# Substitutions in a minibinder against Brassica RPC3

The starting design is an 84-residue minibinder that lays its first two helices against a largely helical surface of its target, the RPC3 subunit of Brassica DNA-directed RNA polymerase III.

Target sequence: MESVVMKRYGKETFRMFRYLSQEDHFVETEKIANASLTEKKDTPQILMKMWKDSYLHMQKLAVTGVYVPFQLWKVDKVIVWRKMLDEMYHASLNLSLRLTHELDSERESLLLPEGKLEGALKKRRKKIDAKTTLLSNARLDLDDAIMLFHDF

Starting design: SEEEDQAGFRVFIVVMFAEDFKAKGASEERLRRFLRRILRLAALILETLPEAERYRRAVEEFAERLSRGADPDEVIEELKRLLQ

Backbone model:
């Protein structure tokens, strides 16, 4: 599963997002362009896309003697967290569905004691057992992570 | 590669939230538990990116070390080095 930011916007967008997420304050458009090594003519469109997808907060700053207000940007960490949790939840569900399918396909080998498994079936059973353990741990951790979301 | 960039982005998000959790006053034990949990979940996402297996392997190893009591601050710094 690809990153939502990378899937929609490309490398320039990721560099801006990384820069902004490391800043603990609003940053002006031209400063973002300089820090992300992105052309100034392209930067407003990239930032606006992220804002429309709710990744960024924006506010305007009017300065005496400046015709167009400055636009200041900041990462919306609450939305990023929610998107990350959604991605993790879908990955856990997809793994559960794949494991159910693989267990159905491996019904015969799963009924045998481990000592009676041969060759390729033993390798497949060991791989399935490892994935089942991973899923079990991840589902417990996902439940705890959802609860932590409300604390932060 | 594109897959490595995508994997690096997810590792970066993990670091970002671990730092935020620490800044909010989380104890060392709470930070360890949080980081271990999020890294295990990230490993599931990274499994879909076979060209970026080095990220998946590292994330899984770090989660394992945290289960054994590793210092979460050291793990965060190792994650940052992985992103370089």
């Amino acid at each position: 599963m690809e990153s939502v930011v990378m899937k929609r916007y490309g490398k320039e967008t990721f560099r801006m997002f990384r820069y902004l997420s490391q800043e603990d304050h609003f940053v002006e458009t031209e400063k973002i362009a300089n820090a992300s090594l992105t052309e100034k003519k392209d930067t407003p469109q990239i930032l606006m896309k992220m804002w429309k997808d709710s990744y960024l907060h924006m506010q305007k700053l009017a300065v005496t003697g400046v015709y167009v207000p400055f636009q200041l940007w900041k990462v919306d960490k609450v939305i990023v967290w929610r998107k990350m949790l959604d991605e993790m939840y879908h990955a856990s569900l997809n793994l559960s569905l794949r494991l159910t399918h693989e267990l159905d396909s491996e019904r015969e080998s799963l009924l045998l004691p481990e000592g009676k498994l041969e060759g390729a079936l033993k390798k497949r059973r060991k791989k399935i057992d490892a994935k089942t353990t991973l899923l079990s741990n991840a589902r417990l951790d996902l439940d705890d992570a959802i609860m932590l979301f409300h604390d932060f | 590669s594109e897959e490595e960039d995508q994997a690096g982005f997810r590792v970066f998000i993990v670091v970002m939230f671990a730092e935020d959790f620490k800044a909010k006053g989380a104890s060392e034990e709470r930070l360890r538990r949080f980081l271990r949990r999020i890294l295990r979940l990230a490993a599931l996402i990274l499994e879909t990116l076979p060209e970026a297996e080095r990220y998946r392997r590292a994330v899984e190893e770090f989660a394992e070390r945290l289960s054994r009591g590793a210092d979460p601050d050291e793990v965060i710094e190792e994650l940052k080095r992985l992103l370089q």

On the binder's first helix, Phe9 and Phe12 rest against the target's N-terminal region, while Ile13 and Phe17 cover a hydrophobic patch formed by target Val80, Trp81 and Met84. On the second, Ile38, Leu41 and Ile45 gather around target Met88, and Arg37 and Arg40 form salt bridges with target Asp141. All structures and binding changes described here are computational predictions, not experimental observations.

Each variant is built on and compared with the working design, the best one up to that point. Substituted residues always belong to the binder.

## Ile38Lys and Thr48Trp

Ile38Lys with Thr48Trp is expected to reduce affinity greatly, and the complex cannot be modelled with confidence. Ile38 packs against target Trp81 and Met88, where a lysine would probably bury an unpaired charge. Thr48 has no stable contact, though the bulk of tryptophan may also contribute.

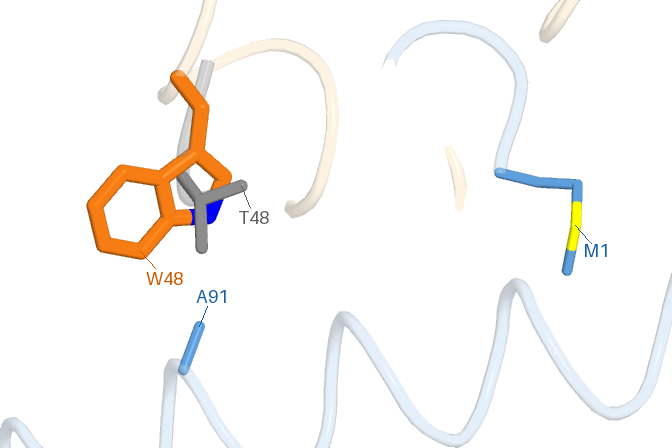
Thr48Trp near target Met1 and Ala91, with the old side chain in gray, the new one in orange and target residues in blue. Dashes in these pictures mark polar contacts in a single prediction; the discussion ignores those that don't recur across predictions.

## Phe17Tyr and Leu41His

This pair makes a far poorer predicted binder, again without a reliable binding mode. Phe17 lies on target Val80 and Trp81, and Leu41 among target Met88, Ala138 and Leu142. Both substitutions bring polar groups into hydrophobic surroundings, so either could be responsible.

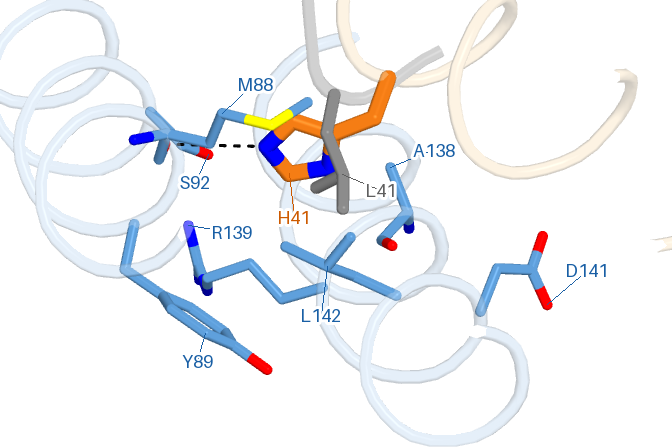
Leu41His with target Met88, Ala138, Leu142 and their neighbours.

## Met16Pro and Arg30Lys

The variant scores far below the working design, and its placement is uncertain. Met16 touches target Ser21 from within the first helix, which proline is likely to distort because it lacks a backbone amide hydrogen. The conservative change at Arg30, which only grazes the target, seems the less likely cause.

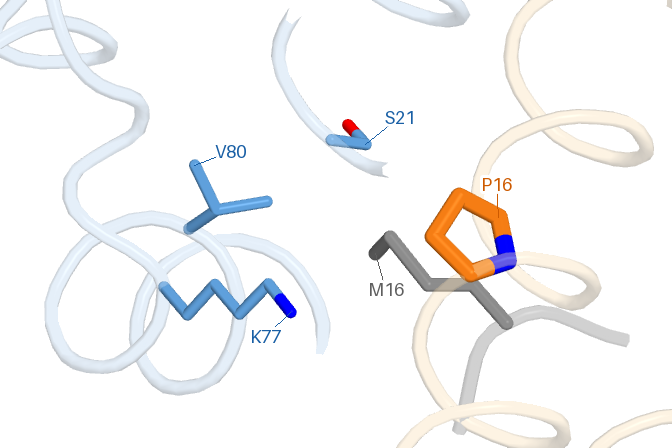
Met16Pro beside target Ser21, Lys77 and Val80.

## Gln6Tyr, Arg10Asn and Arg36Gly

Predicted binding is essentially unchanged by these substitutions. Asn10 gives up the arginine's packing on target Met84 and its salt bridge to target Glu87, but Tyr6 now hydrogen-bonds to that glutamate, perhaps in compensation. Gly36 removes only a marginal contact with target Asp141.

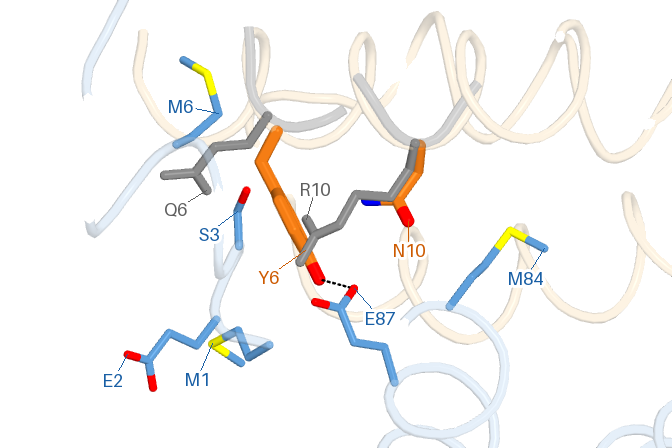
Gln6Tyr and Arg10Asn near the target's N-terminus, Met84 and Glu87.

## Gln6Glu, Phe12Ser and Ile38Asn

Together these score about level with the working design. Ser12 keeps target Arg18 but loses Gln22, Asn38 keeps target Trp81 but loses Met88, and Glu6 reaches target Met6. Neither large hydrophobic side chain appears indispensable, although new packing along the first helix may offset their loss.

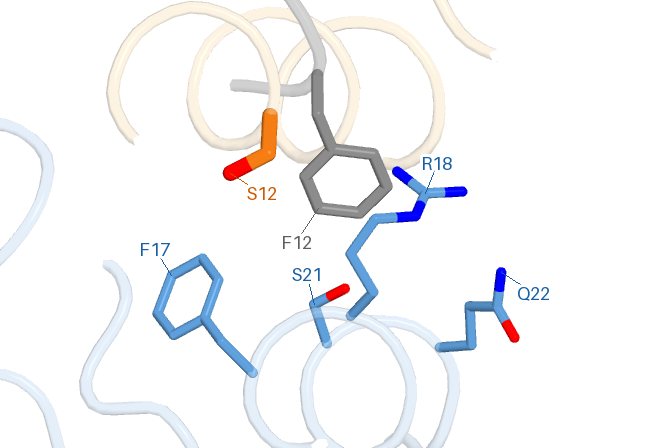
Phe12Ser facing target Phe17, Arg18, Ser21 and Gln22.

## Gln6Arg, Phe17Leu and Ile45Val

This combination is inferior by the score. Val45 retains the isoleucine's partners, and Arg6 gains a salt bridge to target Asp53. Leu17 stays on target Trp81 but exchanges Val80 for Phe152, suggesting that an aromatic ring fills this site better. Binder Glu47 also loses its salt bridge to target Lys131.

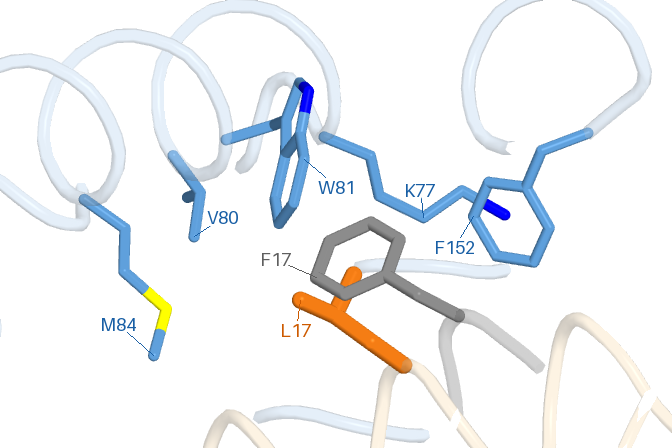
Phe17Leu among target Val80, Trp81, Met84 and Phe152.

## Arg30Val and Arg40Ser

These substitutions leave predicted binding much as it was. Position 30 remains at the fringe, near target Leu148, and Ser40 abandons the salt bridge to target Asp141. That bridge may be redundant while binder Arg37 serves the same aspartate. The starting design remains the working design.

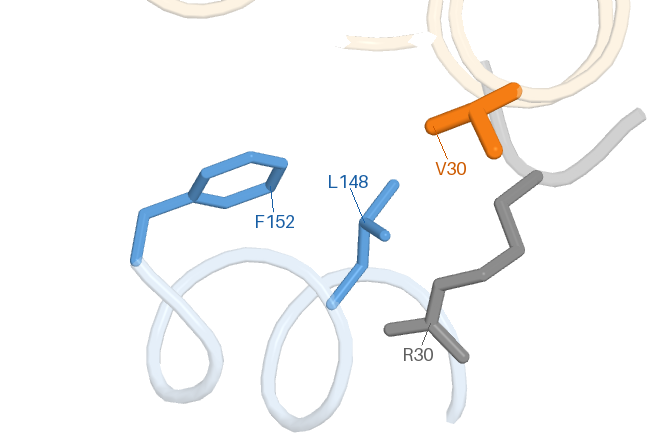
Arg30Val near target Leu148 and Phe152.

## Leu41Phe and Leu44Ile

The resulting design is a poorer predicted binder. Phe41 adds target Ser92 and Arg139 to the leucine's contacts, but Ile44 keeps only target Leu134. Binder Ile38 loses target Trp81, and binder Ile45 loses target Glu87 and Met88. The larger ring may prop the second helix away from the surface, gaining contacts at its neighbours' expense.

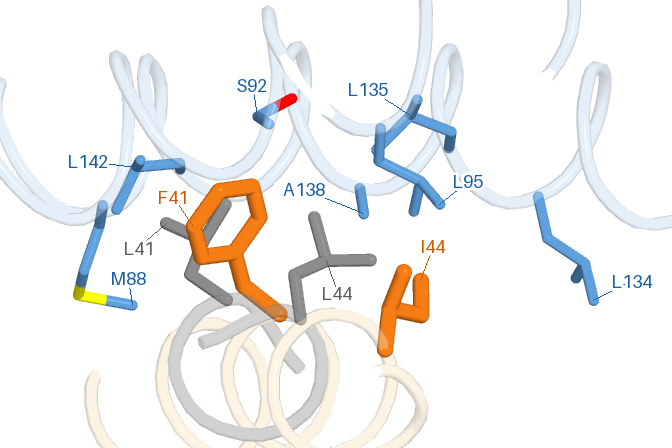
Leu41Phe and Leu44Ile against target Met88, Ser92, Leu134, Ala138 and Leu142.

## Leu41Gly and Leu49Phe

Leu41Gly with Leu49Phe is expected to enhance affinity, and both are carried forward. The contacts do not explain the gain: Gly41 only brushes target Met88 and Leu142, and loop position 49 has no lasting target contact before or after. Removing the leucine may let the helix sit closer, or Phe49 may help the binder's own fold.

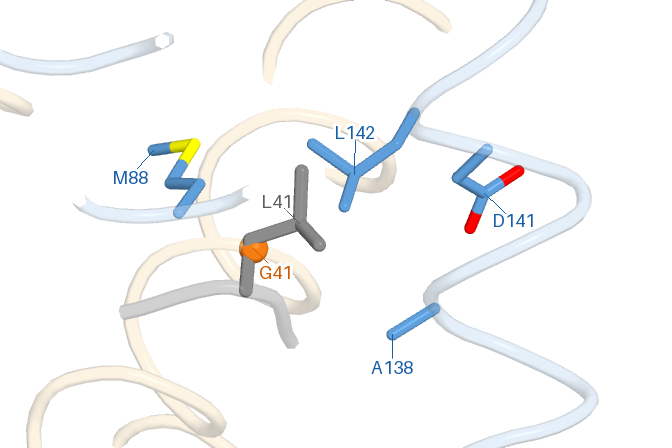
Leu41Gly opposite target Met88, Ala138, Asp141 and Leu142.

## Arg10His and Gly41Val

Predicted binding is sharply reduced by this pair. His10 has a hydrogen bond to target Glu87 in place of the salt bridge and loses target Met84. Val41 packs on target Met88, Asp141 and Leu142, but the binder shifts and its Leu44 leaves target Ser92. Crowding at position 41 is a plausible cause, though the two effects cannot be separated.

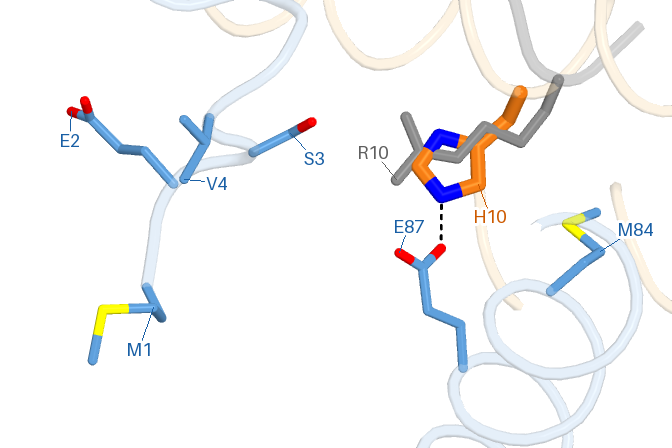
Arg10His near the target's N-terminus, Met84 and Glu87.

## Lys24Tyr and Ile45Val

The score is about the same with these substitutions. Tyr24 loses the lysine's contact with target Phe152. The shorter Val45 holds target Glu87 and Met88 but no longer reaches Met84, which binder Phe17 and Ile38 now cover.

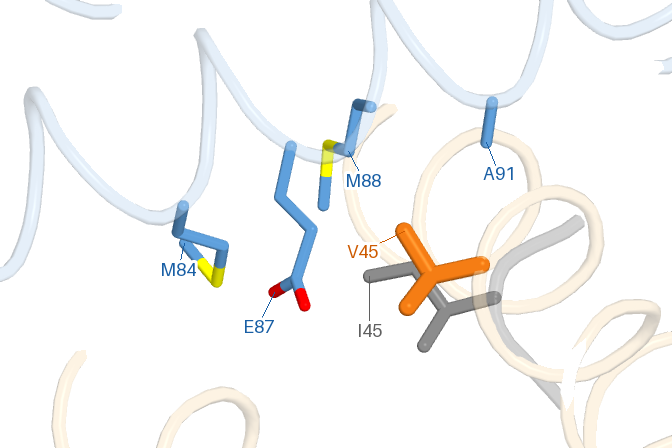
Ile45Val beside target Met84, Glu87, Met88 and Ala91.

## Arg10Asn and Ile45Ser

Predicted binding again changes little. Asn10 only grazes target Glu87, and Ser45 keeps that residue while losing target Met84 and Met88. Both positions seem tolerant of small polar side chains, perhaps helped by new packing from binder Phe17 and Phe21.

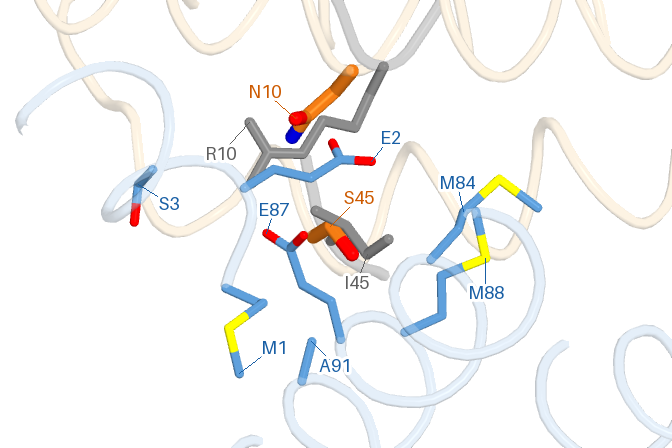
Ile45Ser and Arg10Asn around target Met84, Glu87 and Met88.

## Phe12Val and Glu19Arg

This variant scores above the working design and replaces it. Whereas Phe12 touches only target Arg18 in this background, Val12 also packs on target Phe14 and Phe17, probably because the compact side chain nestles closer. Arg19, at a position previously out of contact, hydrogen-bonds to the backbone of target Ser21 and lies against Gln22. Either substitution could supply the gain.

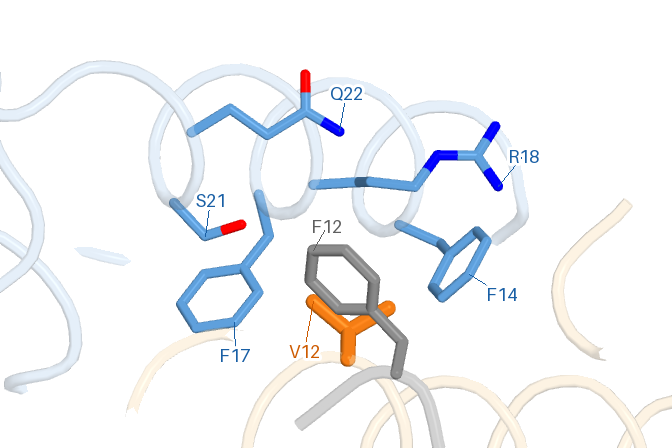
Phe12Val against target Phe14, Phe17 and Arg18.

## Asp5Leu, Arg30Lys and Arg40Glu

These make a better predicted binder, and all are retained. Asp5 scarcely meets the target, whereas Leu5 packs on target Gly10, Lys11 and Phe14, a surface whose ring and aliphatic stretches suit leucine. Lys30 trades a salt bridge with target Asp151 for packing on Phe152. Glu40 replaces a bridge to target Asp141 with a like-charge approach, so it may be a cost that the others outweigh.

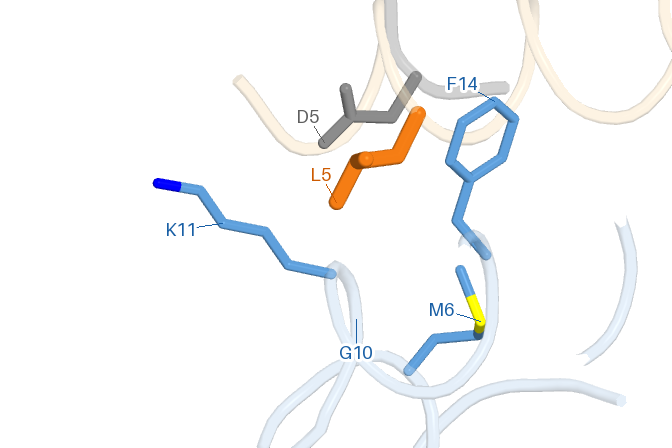
Asp5Leu beside target Met6, Gly10, Lys11 and Phe14.

## Arg10Tyr and Ile13Pro

The pair is expected to reduce affinity. Tyr10 touches target Glu87 but loses the salt bridge and target Met84. Pro13 keeps the isoleucine's partners, target Phe17, Val80 and Met84, yet binder Leu5, Phe9 and Phe17 each lose some contact. This pattern would fit a first helix disturbed by proline.

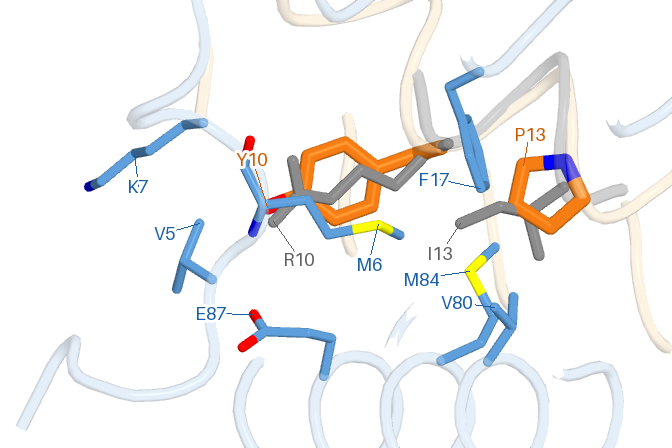
Ile13Pro and Arg10Tyr near target Phe17, Val80, Met84 and Glu87.

## Phe9Gln and Glu47Gln

Predicted binding holds roughly steady in this variant. Gln9 stays on target Phe17 while releasing Met1 and Tyr55, and Gln47 makes only a glancing contact with target Leu95. An aromatic ring at position 9 therefore appears optional.

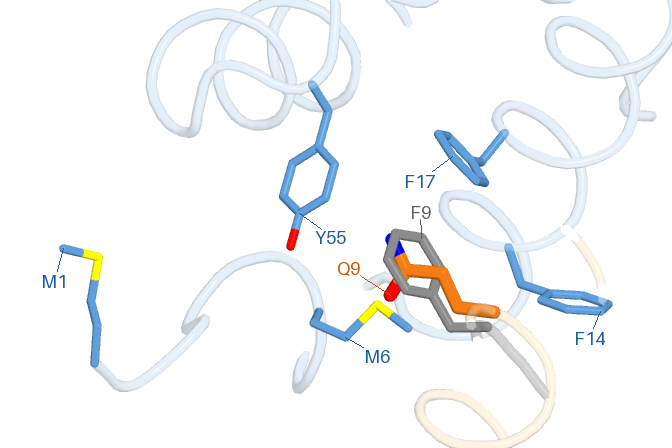
Phe9Gln among target Met1, Phe14, Phe17 and Tyr55.

## Leu5Glu and Gly8Glu

With these glutamates, the design scores below the working design. Glu5 loses target Phe14 and retains little contact with Gly10 and Lys11. Glu8 packs on that phenylalanine, but binder Leu83 is no longer in touch with it. Carboxylates are probably poor replacements for hydrophobic cover over this ring.

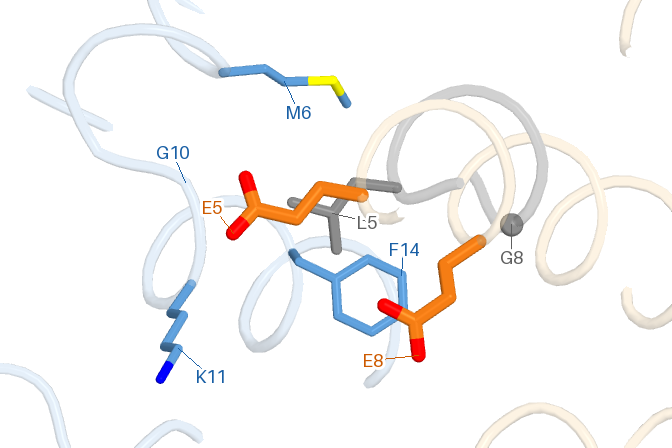
Leu5Glu and Gly8Glu facing target Gly10, Lys11 and Phe14.

## Phe9Asp and Lys30Phe

This variant is far inferior by the score. Asp9 gives up the ring's packing and only skims target Phe14 and Phe17. Phe30 moves from target Phe152 to Ala145 and Phe149, and the binder shifts. Since glutamine is tolerated at position 9, the charge of aspartate or its weak helix propensity may matter, as may the new bulk at position 30.

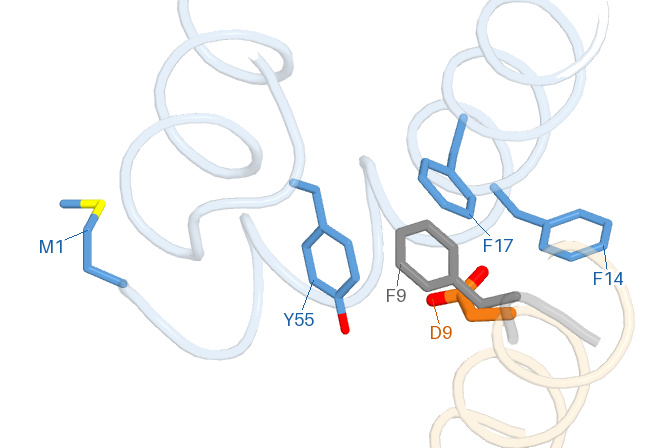
Phe9Asp near target Met1, Phe14, Phe17 and Tyr55.

## Arg37Ala and Ile38Leu

Predicted binding is improved by this pair, which is carried forward. Ala37 loses the salt bridges to target Asp141 and Asp144 but still touches the former. Leu38 keeps target Trp81 and exchanges Met88 and Ala145 for Met84. Binder Phe17, Lys30 and Phe34 all gain packing, suggesting that a closer fit outweighs the lost charge pairs.

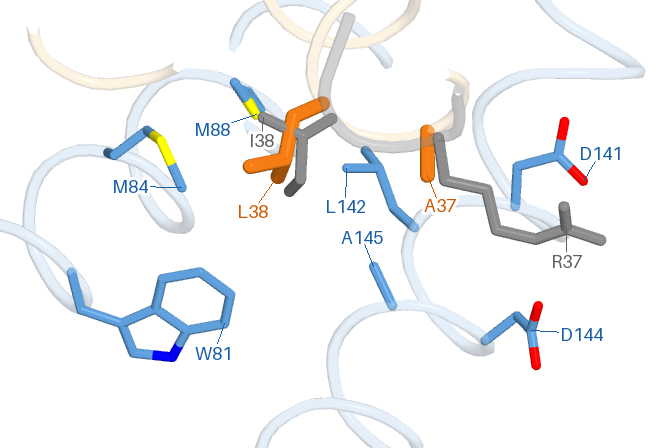
Arg37Ala and Ile38Leu with target Trp81, Met84, Asp141 and Asp144.

## The resulting design

The best design combines Asp5Leu, Phe12Val, Glu19Arg, Arg30Lys, Arg37Ala, Ile38Leu, Arg40Glu, Leu41Gly and Leu49Phe. It scores far above the starting design, and its interface is predicted with confidence.

Final design: SEEELQAGFRVVIVVMFARDFKAKGASEEKLRRFLRALLEGAALILETFPEAERYRRAVEEFAERLSRGADPDEVIEELKRLLQ

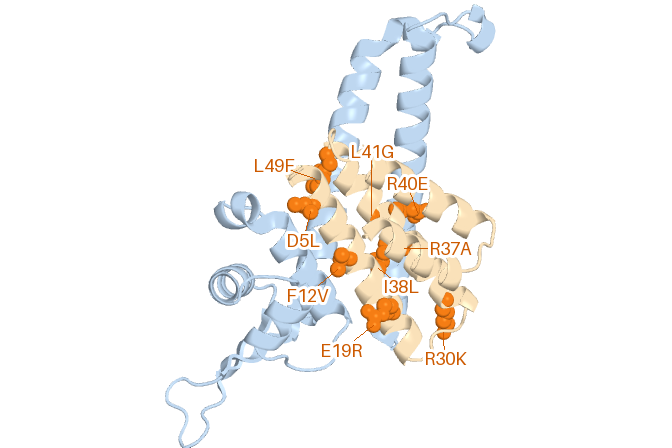
The final complex, with the target in pale blue, the binder in pale orange and the side chains that differ from the start as orange spheres.

## What the target asks of a binder

The predictions favor a hydrophobic centre, with binder Ile13, Phe17 and Leu38 covering target Val80, Trp81 and Met84. Binder Phe21 and Phe34 extend this surface to target Leu148 and Phe149, and Leu44 to target Leu134 and Ala138. Around target Phe14, aliphatic side chains are favored: leucine at binder position 5 and compact valine at 12.

Along the second helix, the predictions favor alanine at 37 and glycine at 41, although every substitution is assessed in combination with others. Individual salt bridges from positions 10, 37 and 40 appear dispensable, while binder Arg33 and Arg36 pair with target Asp144 and Asp141 in the final model.

The features to avoid, as far as these combinations show, are proline in the first helix, acidic residues at 5, 8 or 9, lysine at 38, replacement of binder Phe17, and bulky or branched side chains at 41.